# Designing a minibinder against an Anopheles SWIM-type domain-containing protein

Target sequence: MNLYLDLVENNARHREKSALCEIDKTHLLELESLFGQALLSRAIGIVYGKQPITVHTTSDGQCHLLVVPGSKLGTVYKVFPAINFCACESFQDWVLRQRRQSTCKHVLAARLALILRRTKDEPLAANTCLALKQQFVSDCTK

Starting binder sequence: NIFAKFLEKLFNFSDNEGSIVKIFEWIEEVAEVKGDLKLLKELKEALEVLEIESEELYEYLKKKIEKVIKKVEKKQ

Folding the sequences together gives this model.
Amino acid sequence: MNLYLDLVENNARHREKSALCEIDKTHLLELESLFGQALLSRAIGIVYGKQPITVHTTSDGQCHLLVVPGSKLGTVYKVFPAINFCACESFQDWVLRQRRQSTCKHVLAARLALILRRTKDEPLAANTCLALKQQFVSDCTK
Amino acid sequence: NIFAKFLEKLFNFSDNEGSIVKIFEWIEEVAEVKGDLKLLKELKEALEVLEIESEELYEYLKKKIEKVIKKVEKKQ
């Protein structure tokens, strides 16, 4: 994830609680400049959508996984905060193959949800961080 | 080498460098835990094929994978 989103997150943490729940106009303009209006609009739609983005912490406490709802009911995409990768077709085609986008809407939505504090925390997951890493490595080679 | 092709695709997307380091390290960790020396050697080969321009990043990853390979070889 790029340095700009890290800086936006840090500044949000230093603001008053009520102000920390929203992106201000200056940050929105910078986000539009970085990601384009269409991608940003789709990501914001996910963040404020009816299905929450959930944060799953592994049983050993060492990893956090964001589960982002897909367009079809019952579909989800797993996003790790420090990794710009998603298994969705948009990431494979537009980001990796064609290099027309820096990320997909799911990765952007996950990061924005953390900044906006619009996530639902789940109880500790059954999986360890190592188990999630093993699954991720397997999925990356498919 | 499947991992080399996967990492090459991700690496050629330049704003993904931090993610490449994390993914490399996760593959390395998984292979070490399994004692999978073949996978570790494939990962090292992938590192050489990628032709990483940052000398600092390349040396960091190279030293790390070499140390892990030696550690796993001693257990066999």

All structures and mutation effects here come from computation, not experiment.

## Step 1: Ile2Tyr + Phe6Leu + Lys22Glu + Lys34Leu

Problem: Is this variant predicted to bind more strongly?

Solution: No, far more weakly, with no reliable pose. In the starting binder, Phe6 rests against target Phe85 and Cys140, and Lys22 against target Ile83, while Ile2 and Lys34 only graze the surface. Disturbing that packing may be costly, but no mutation is isolated.

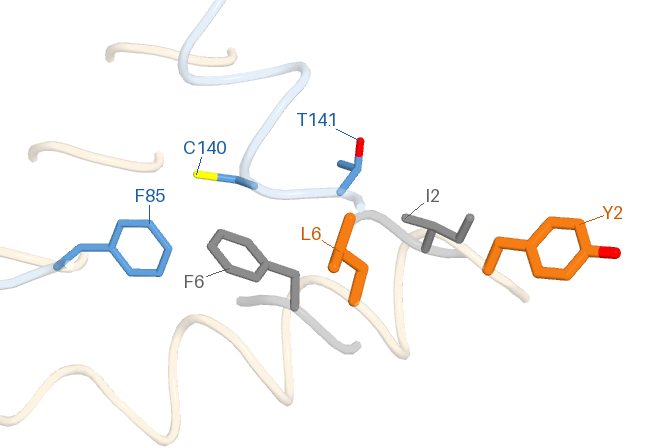
Phe6Leu and Ile2Tyr overlaid on the earlier pose near target Phe85, Cys140 and Thr141, with old side chains gray, new ones orange and target residues blue. Dashes in these pictures mark polar contacts in a single prediction; the discussion ignores those that don't recur across predictions.

## Step 2: Lys5Ile

Problem: Is Lys5Ile harmful or helpful to the modelled complex?

Solution: Roughly neutral. Neither side chain keeps a stable contact with the target, although the pose shifts and binder Phe13 leaves target Ser102.

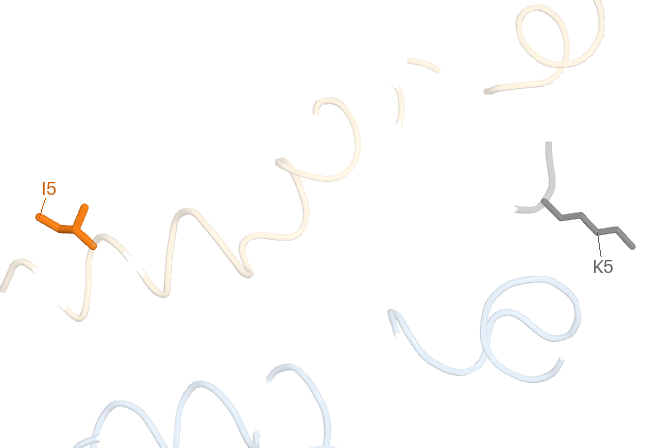
Lys5Ile, with the old binder overlaid on the new pose and no target residue close enough to draw.

## Step 3: Phe3Thr + Lys22Glu + Ile23Leu + Ile27Val

Problem: Do these mutations weaken the predicted interaction?

Solution: Yes, severely, leaving no dependable pose. In the current lead, Phe3 and Ile27 cover target Val137, while Lys22 and Ile23 meet target Ile83. Shrinking the first pair plausibly strips away nonpolar packing.

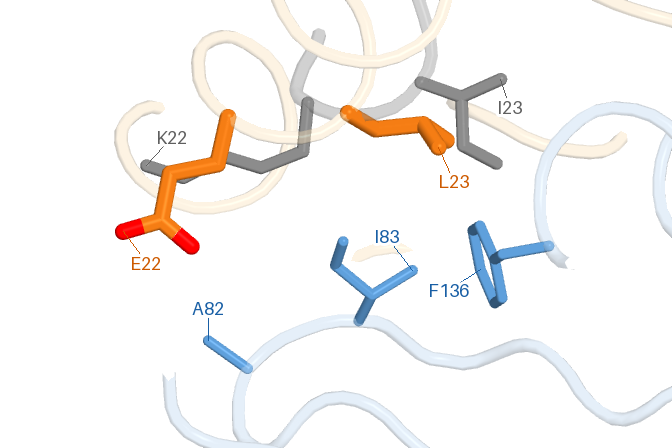
Lys22Glu and Ile23Leu beside target Ala82, Ile83 and Phe136.

## Step 4: Ile2Val

Problem: Is the Ile2Val variant expected to bind more strongly?

Solution: No, it appears comparable. Ile2, in the binder's first helix, only brushes target Thr141, so the shorter valine probably has little to lose.

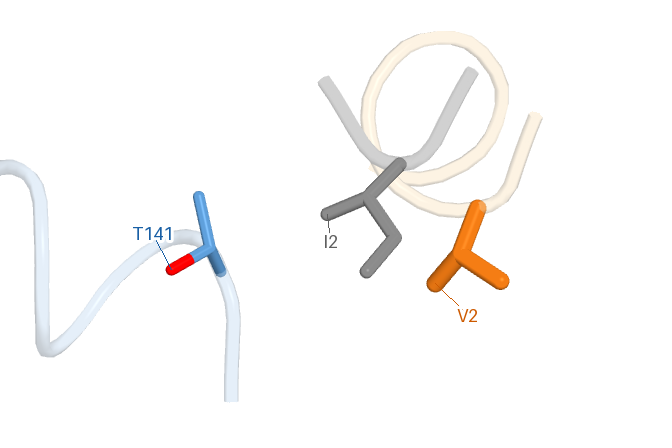
Ile2Val near target Thr141.

## Step 5: Phe6Trp + Phe13Leu + Ser19Arg + Glu29Ile

Problem: Does this set harm or help the modelled complex?

Solution: It harms it greatly, and no convincing pose emerges. The current lead's Ser19 hydrogen-bonds to the backbone of target Asn84, where arginine may be too bulky. Isoleucine cannot reproduce Glu29's salt bridge to target Lys133, and both replaced phenylalanines supply packing, so the blame could be shared.

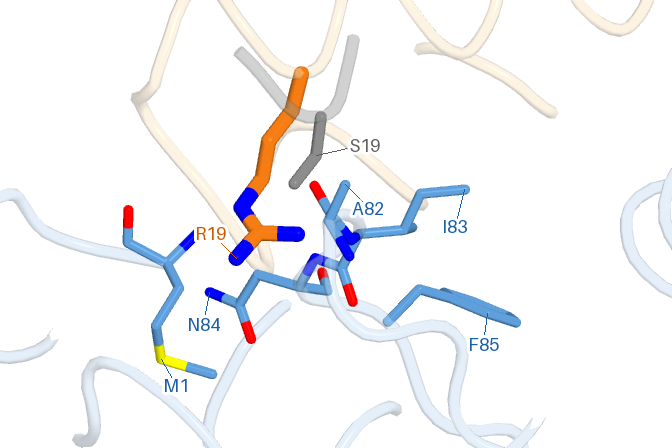
Ser19Arg overlaid on the earlier pose near target Ile83, Asn84 and Phe85.

## Step 6: Trp26Ile

Problem: Does Trp26Ile weaken the predicted interaction?

Solution: No, the interaction tightens, and this variant becomes the current lead. Trp26, in the binder's second helix, lies against target Phe80, Ile83, Lys133 and Phe136. Isoleucine keeps all but Ile83, suggesting that a compact hydrophobic group fits this patch more comfortably than a broad ring.

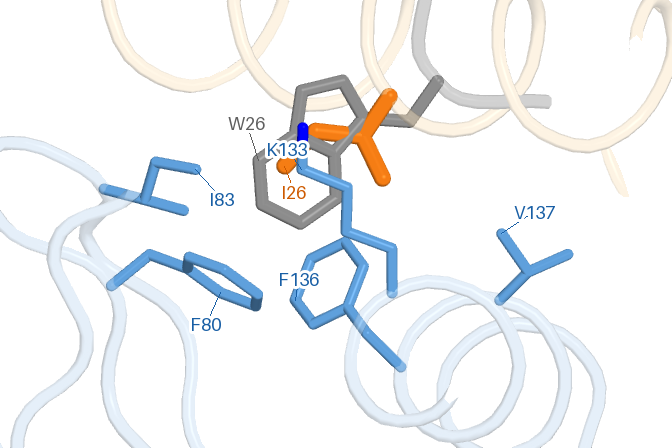
Trp26Ile among target Phe80, Ile83, Lys133 and Phe136.

## Step 7: Phe6Ile + Glu8Gln + Asp15His + Ile27Tyr

Problem: Is this variant predicted to bind more strongly?

Solution: No, much more weakly. Ile6 keeps target Cys140 but loses Phe85. Binder Tyr27 spreads from target Val137 onto Cys140 and Thr141, perhaps displacing binder Phe3, which loses its hold there. Binder positions 8 and 15 stay uninvolved.

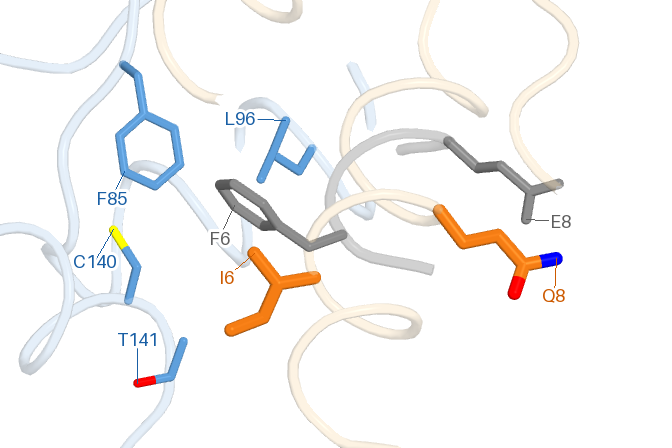
Phe6Ile and Glu8Gln, with target Phe85, Leu96, Cys140 and Thr141.

## Step 8: Lys5Ile

Problem: Is Lys5Ile, now alongside Ile26, harmful or helpful to the modelled complex?

Solution: Harmful this time. Neither side chain engages the target consistently, so the contacts offer no explanation.

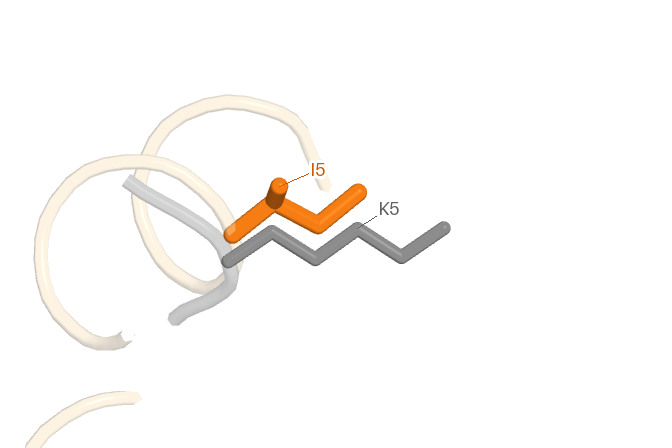
Lys5Ile, with no target residue within drawing range.

## Step 9: Phe6Met + Lys9Leu + Asn16Asp + Lys22Glu

Problem: Do these mutations weaken the predicted interaction?

Solution: Yes. Met6 loses target Phe85 and Cys140, while Leu9 trades a backbone hydrogen bond to target Arg99 for packing on Phe136 and Cys140. The binder shifts, dislodging its Phe3 and breaking its Ser19 hydrogen bond, losses that seem to outweigh the new packing.

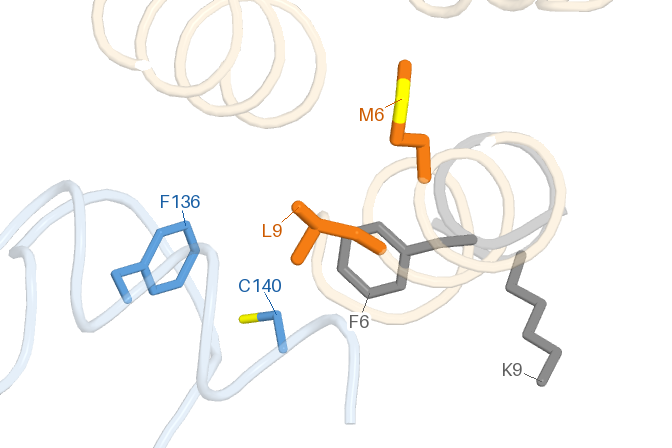
Lys9Leu and Phe6Met near target Phe136 and Cys140, with the old binder overlaid on the new pose.

## Step 10: Asn16Tyr

Problem: Is the Asn16Tyr variant expected to bind more strongly?

Solution: No, it appears weaker. This binder loop position goes from skimming the target to lying against its Leu96 and Arg99. However, the pose moves, pulling binder Ile2 and Phe3 off target Thr141. The new contacts apparently do not repay that disruption.

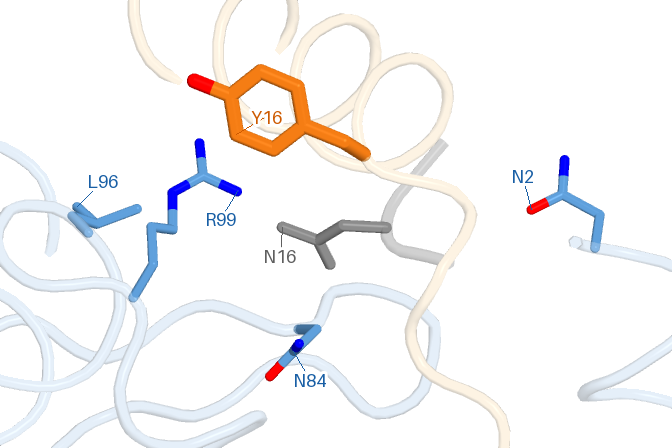
Asn16Tyr with target Asn2, Asn84, Leu96 and Arg99.

## Step 11: Ile2Met + Ile27Val + Glu29Ser + Val30Tyr

Problem: Does this set harm or help the modelled complex?

Solution: It harms it. Ser29 replaces the salt bridge to target Lys133 with a hydrogen bond, and Met2 loosens the contact with target Thr141. Tyr30 adds target Leu130 and Val27 keeps target Val137, so the lost charge pair is a plausible, unproven cause.

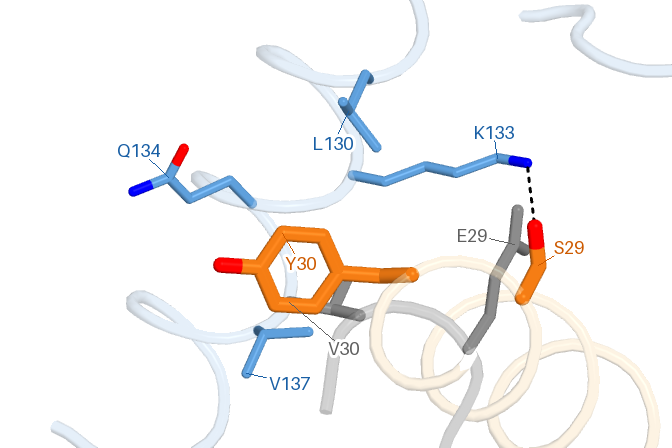
Val30Tyr and Glu29Ser beside target Leu130, Lys133, Gln134 and Val137.

## Step 12: Lys5Ile + Glu8Gln + Asn12His + Lys34Glu

Problem: Do these mutations weaken the predicted interaction?

Solution: No, it tightens, and all four pass into the current lead. Glu34, a good acceptor, hydrogen-bonds to target Gln134, which lysine hardly reached. His12 leans on target Arg99 in place of asparagine's backbone hydrogen bond, while Ile5 and Gln8 make no lasting contact. The new bond may help, but its effect is not isolated.

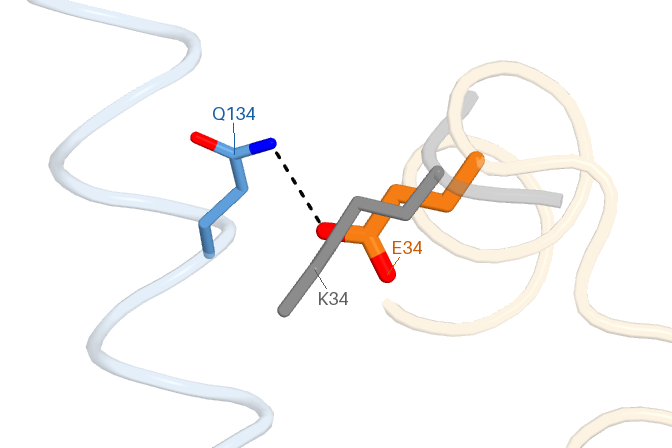
Lys34Glu beside target Gln134.

## Step 13: Phe6Gln + Leu10Arg + Phe13Trp + Glu34Ile

Problem: Is this variant predicted to bind more strongly?

Solution: No, far more weakly. Binder Phe6, Leu10 and Phe13 cover a surface including target Phe85, Phe91, Val95 and Leu96. As the pose shifts, none of their replacements holds on, and polar glutamine and arginine probably suit this greasy patch poorly. Ile34 also forfeits the hydrogen bond to target Gln134.

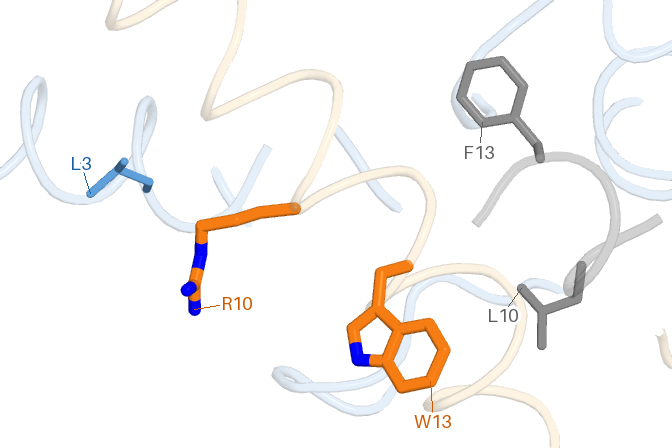
Phe13Trp and Leu10Arg with target Leu3, the old binder overlaid on the new pose.

## Step 14: Phe13Thr

Problem: Is Phe13Thr harmful or helpful to the modelled complex?

Solution: Neither, so the current lead stands. Threonine keeps target Val95 and gives up Arg99, Gln101 and Ser102, but its backbone hydrogen bond to target Asn84 may compensate.

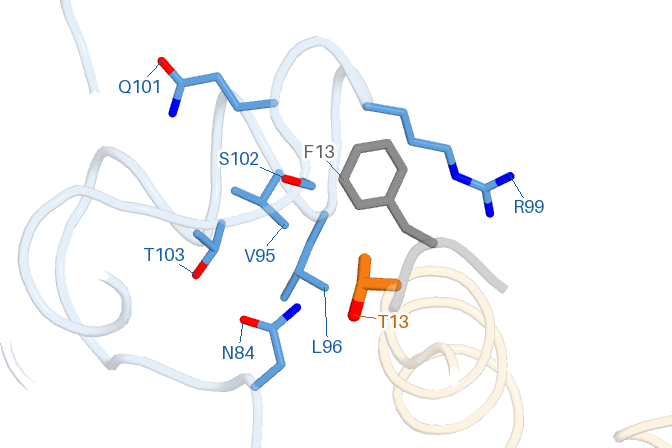
Phe13Thr near target Asn84, Val95, Arg99, Gln101 and Ser102.

## Step 15: Asn16Phe + Ile26Thr + Glu29Leu + Val33Ala

Problem: Do these mutations weaken the predicted interaction?

Solution: Yes, sharply, with no trustworthy pose. Threonine brings polarity to a position facing target Phe80 and Phe136, leucine cannot pair with target Lys133's charge, and alanine shortens the reach toward target Leu130. Any of these, or the ring at binder position 16, could contribute.

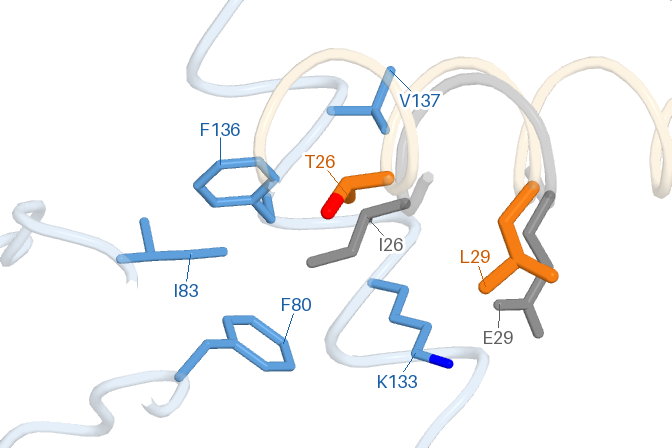
Ile26Thr and Glu29Leu overlaid on the earlier pose near target Phe80, Lys133 and Phe136.

## Step 16: Leu10Gly + Phe11Tyr + Asn16Asp + Ile23Leu

Problem: Is this variant predicted to bind more strongly?

Solution: Yes, and it becomes the current lead. The pose shifts: Gly10 gives up target Phe91 and Leu96, while Tyr11 settles against target Leu96 and Arg97, where Phe11 had no stable contact. Leu23 moves from target Ile83 to Phe85 and keeps Phe136, and Asp16 stays clear. Flexible glycine may let the loop repack, though no mutation can take sole credit.

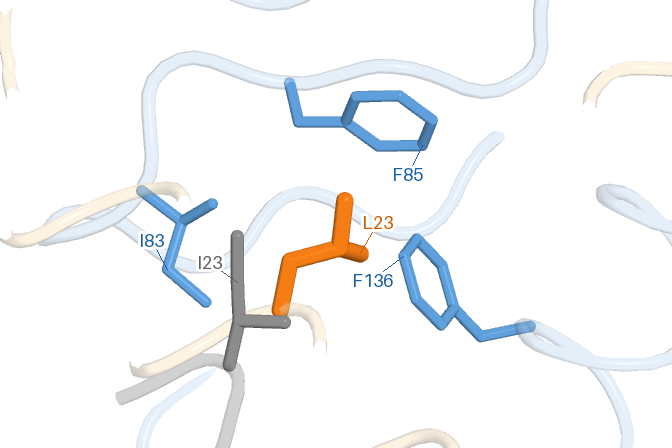
Ile23Leu beside target Ile83, Phe85 and Phe136.

## The final design

The best design combines steps 6, 12 and 16. It is predicted to bind far better than the start, with a confidently modelled interface.

Final binder sequence: NIFAIFLQKGYHFSDDEGSIVKLFEIIEEVAEVEGDLKLLKELKEALEVLEIESEELYEYLKKKIEKVIKKVEKKQ

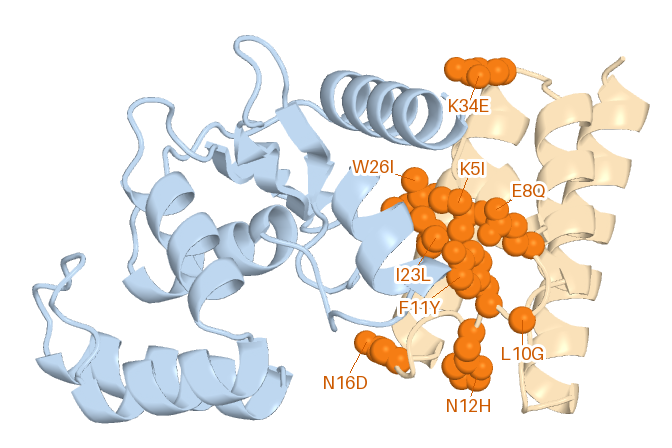
The whole final complex, with the target pale blue, the binder pale orange and side chains that differ from the start as orange spheres.

## What this target wants

The predictions favor nonpolar packing edged by polar contacts. On the binder's second helix, that means compact Ile26 against target Phe80, Leu23 against target Phe85 and Phe136, and valines at 30 and 33 against target Val137 and Leu130. Around them, binder Ser19 bonds to the backbone of target Asn84, Glu29 pairs with target Lys133, and Glu34 bonds to target Gln134.

In the binder's first helix and loop, Phe6, Tyr11 and Phe13 gather around target Leu96, Phe3 covers target Thr141, and Ile2's backbone bonds to target Cys140. Position 13 also tolerated threonine in an earlier pose.

The predictions argue against tyrosine at binder position 16. Every variant that replaces Phe6 or Glu29, or introduces Glu22, also fares worse, although those changes always come alongside other mutations.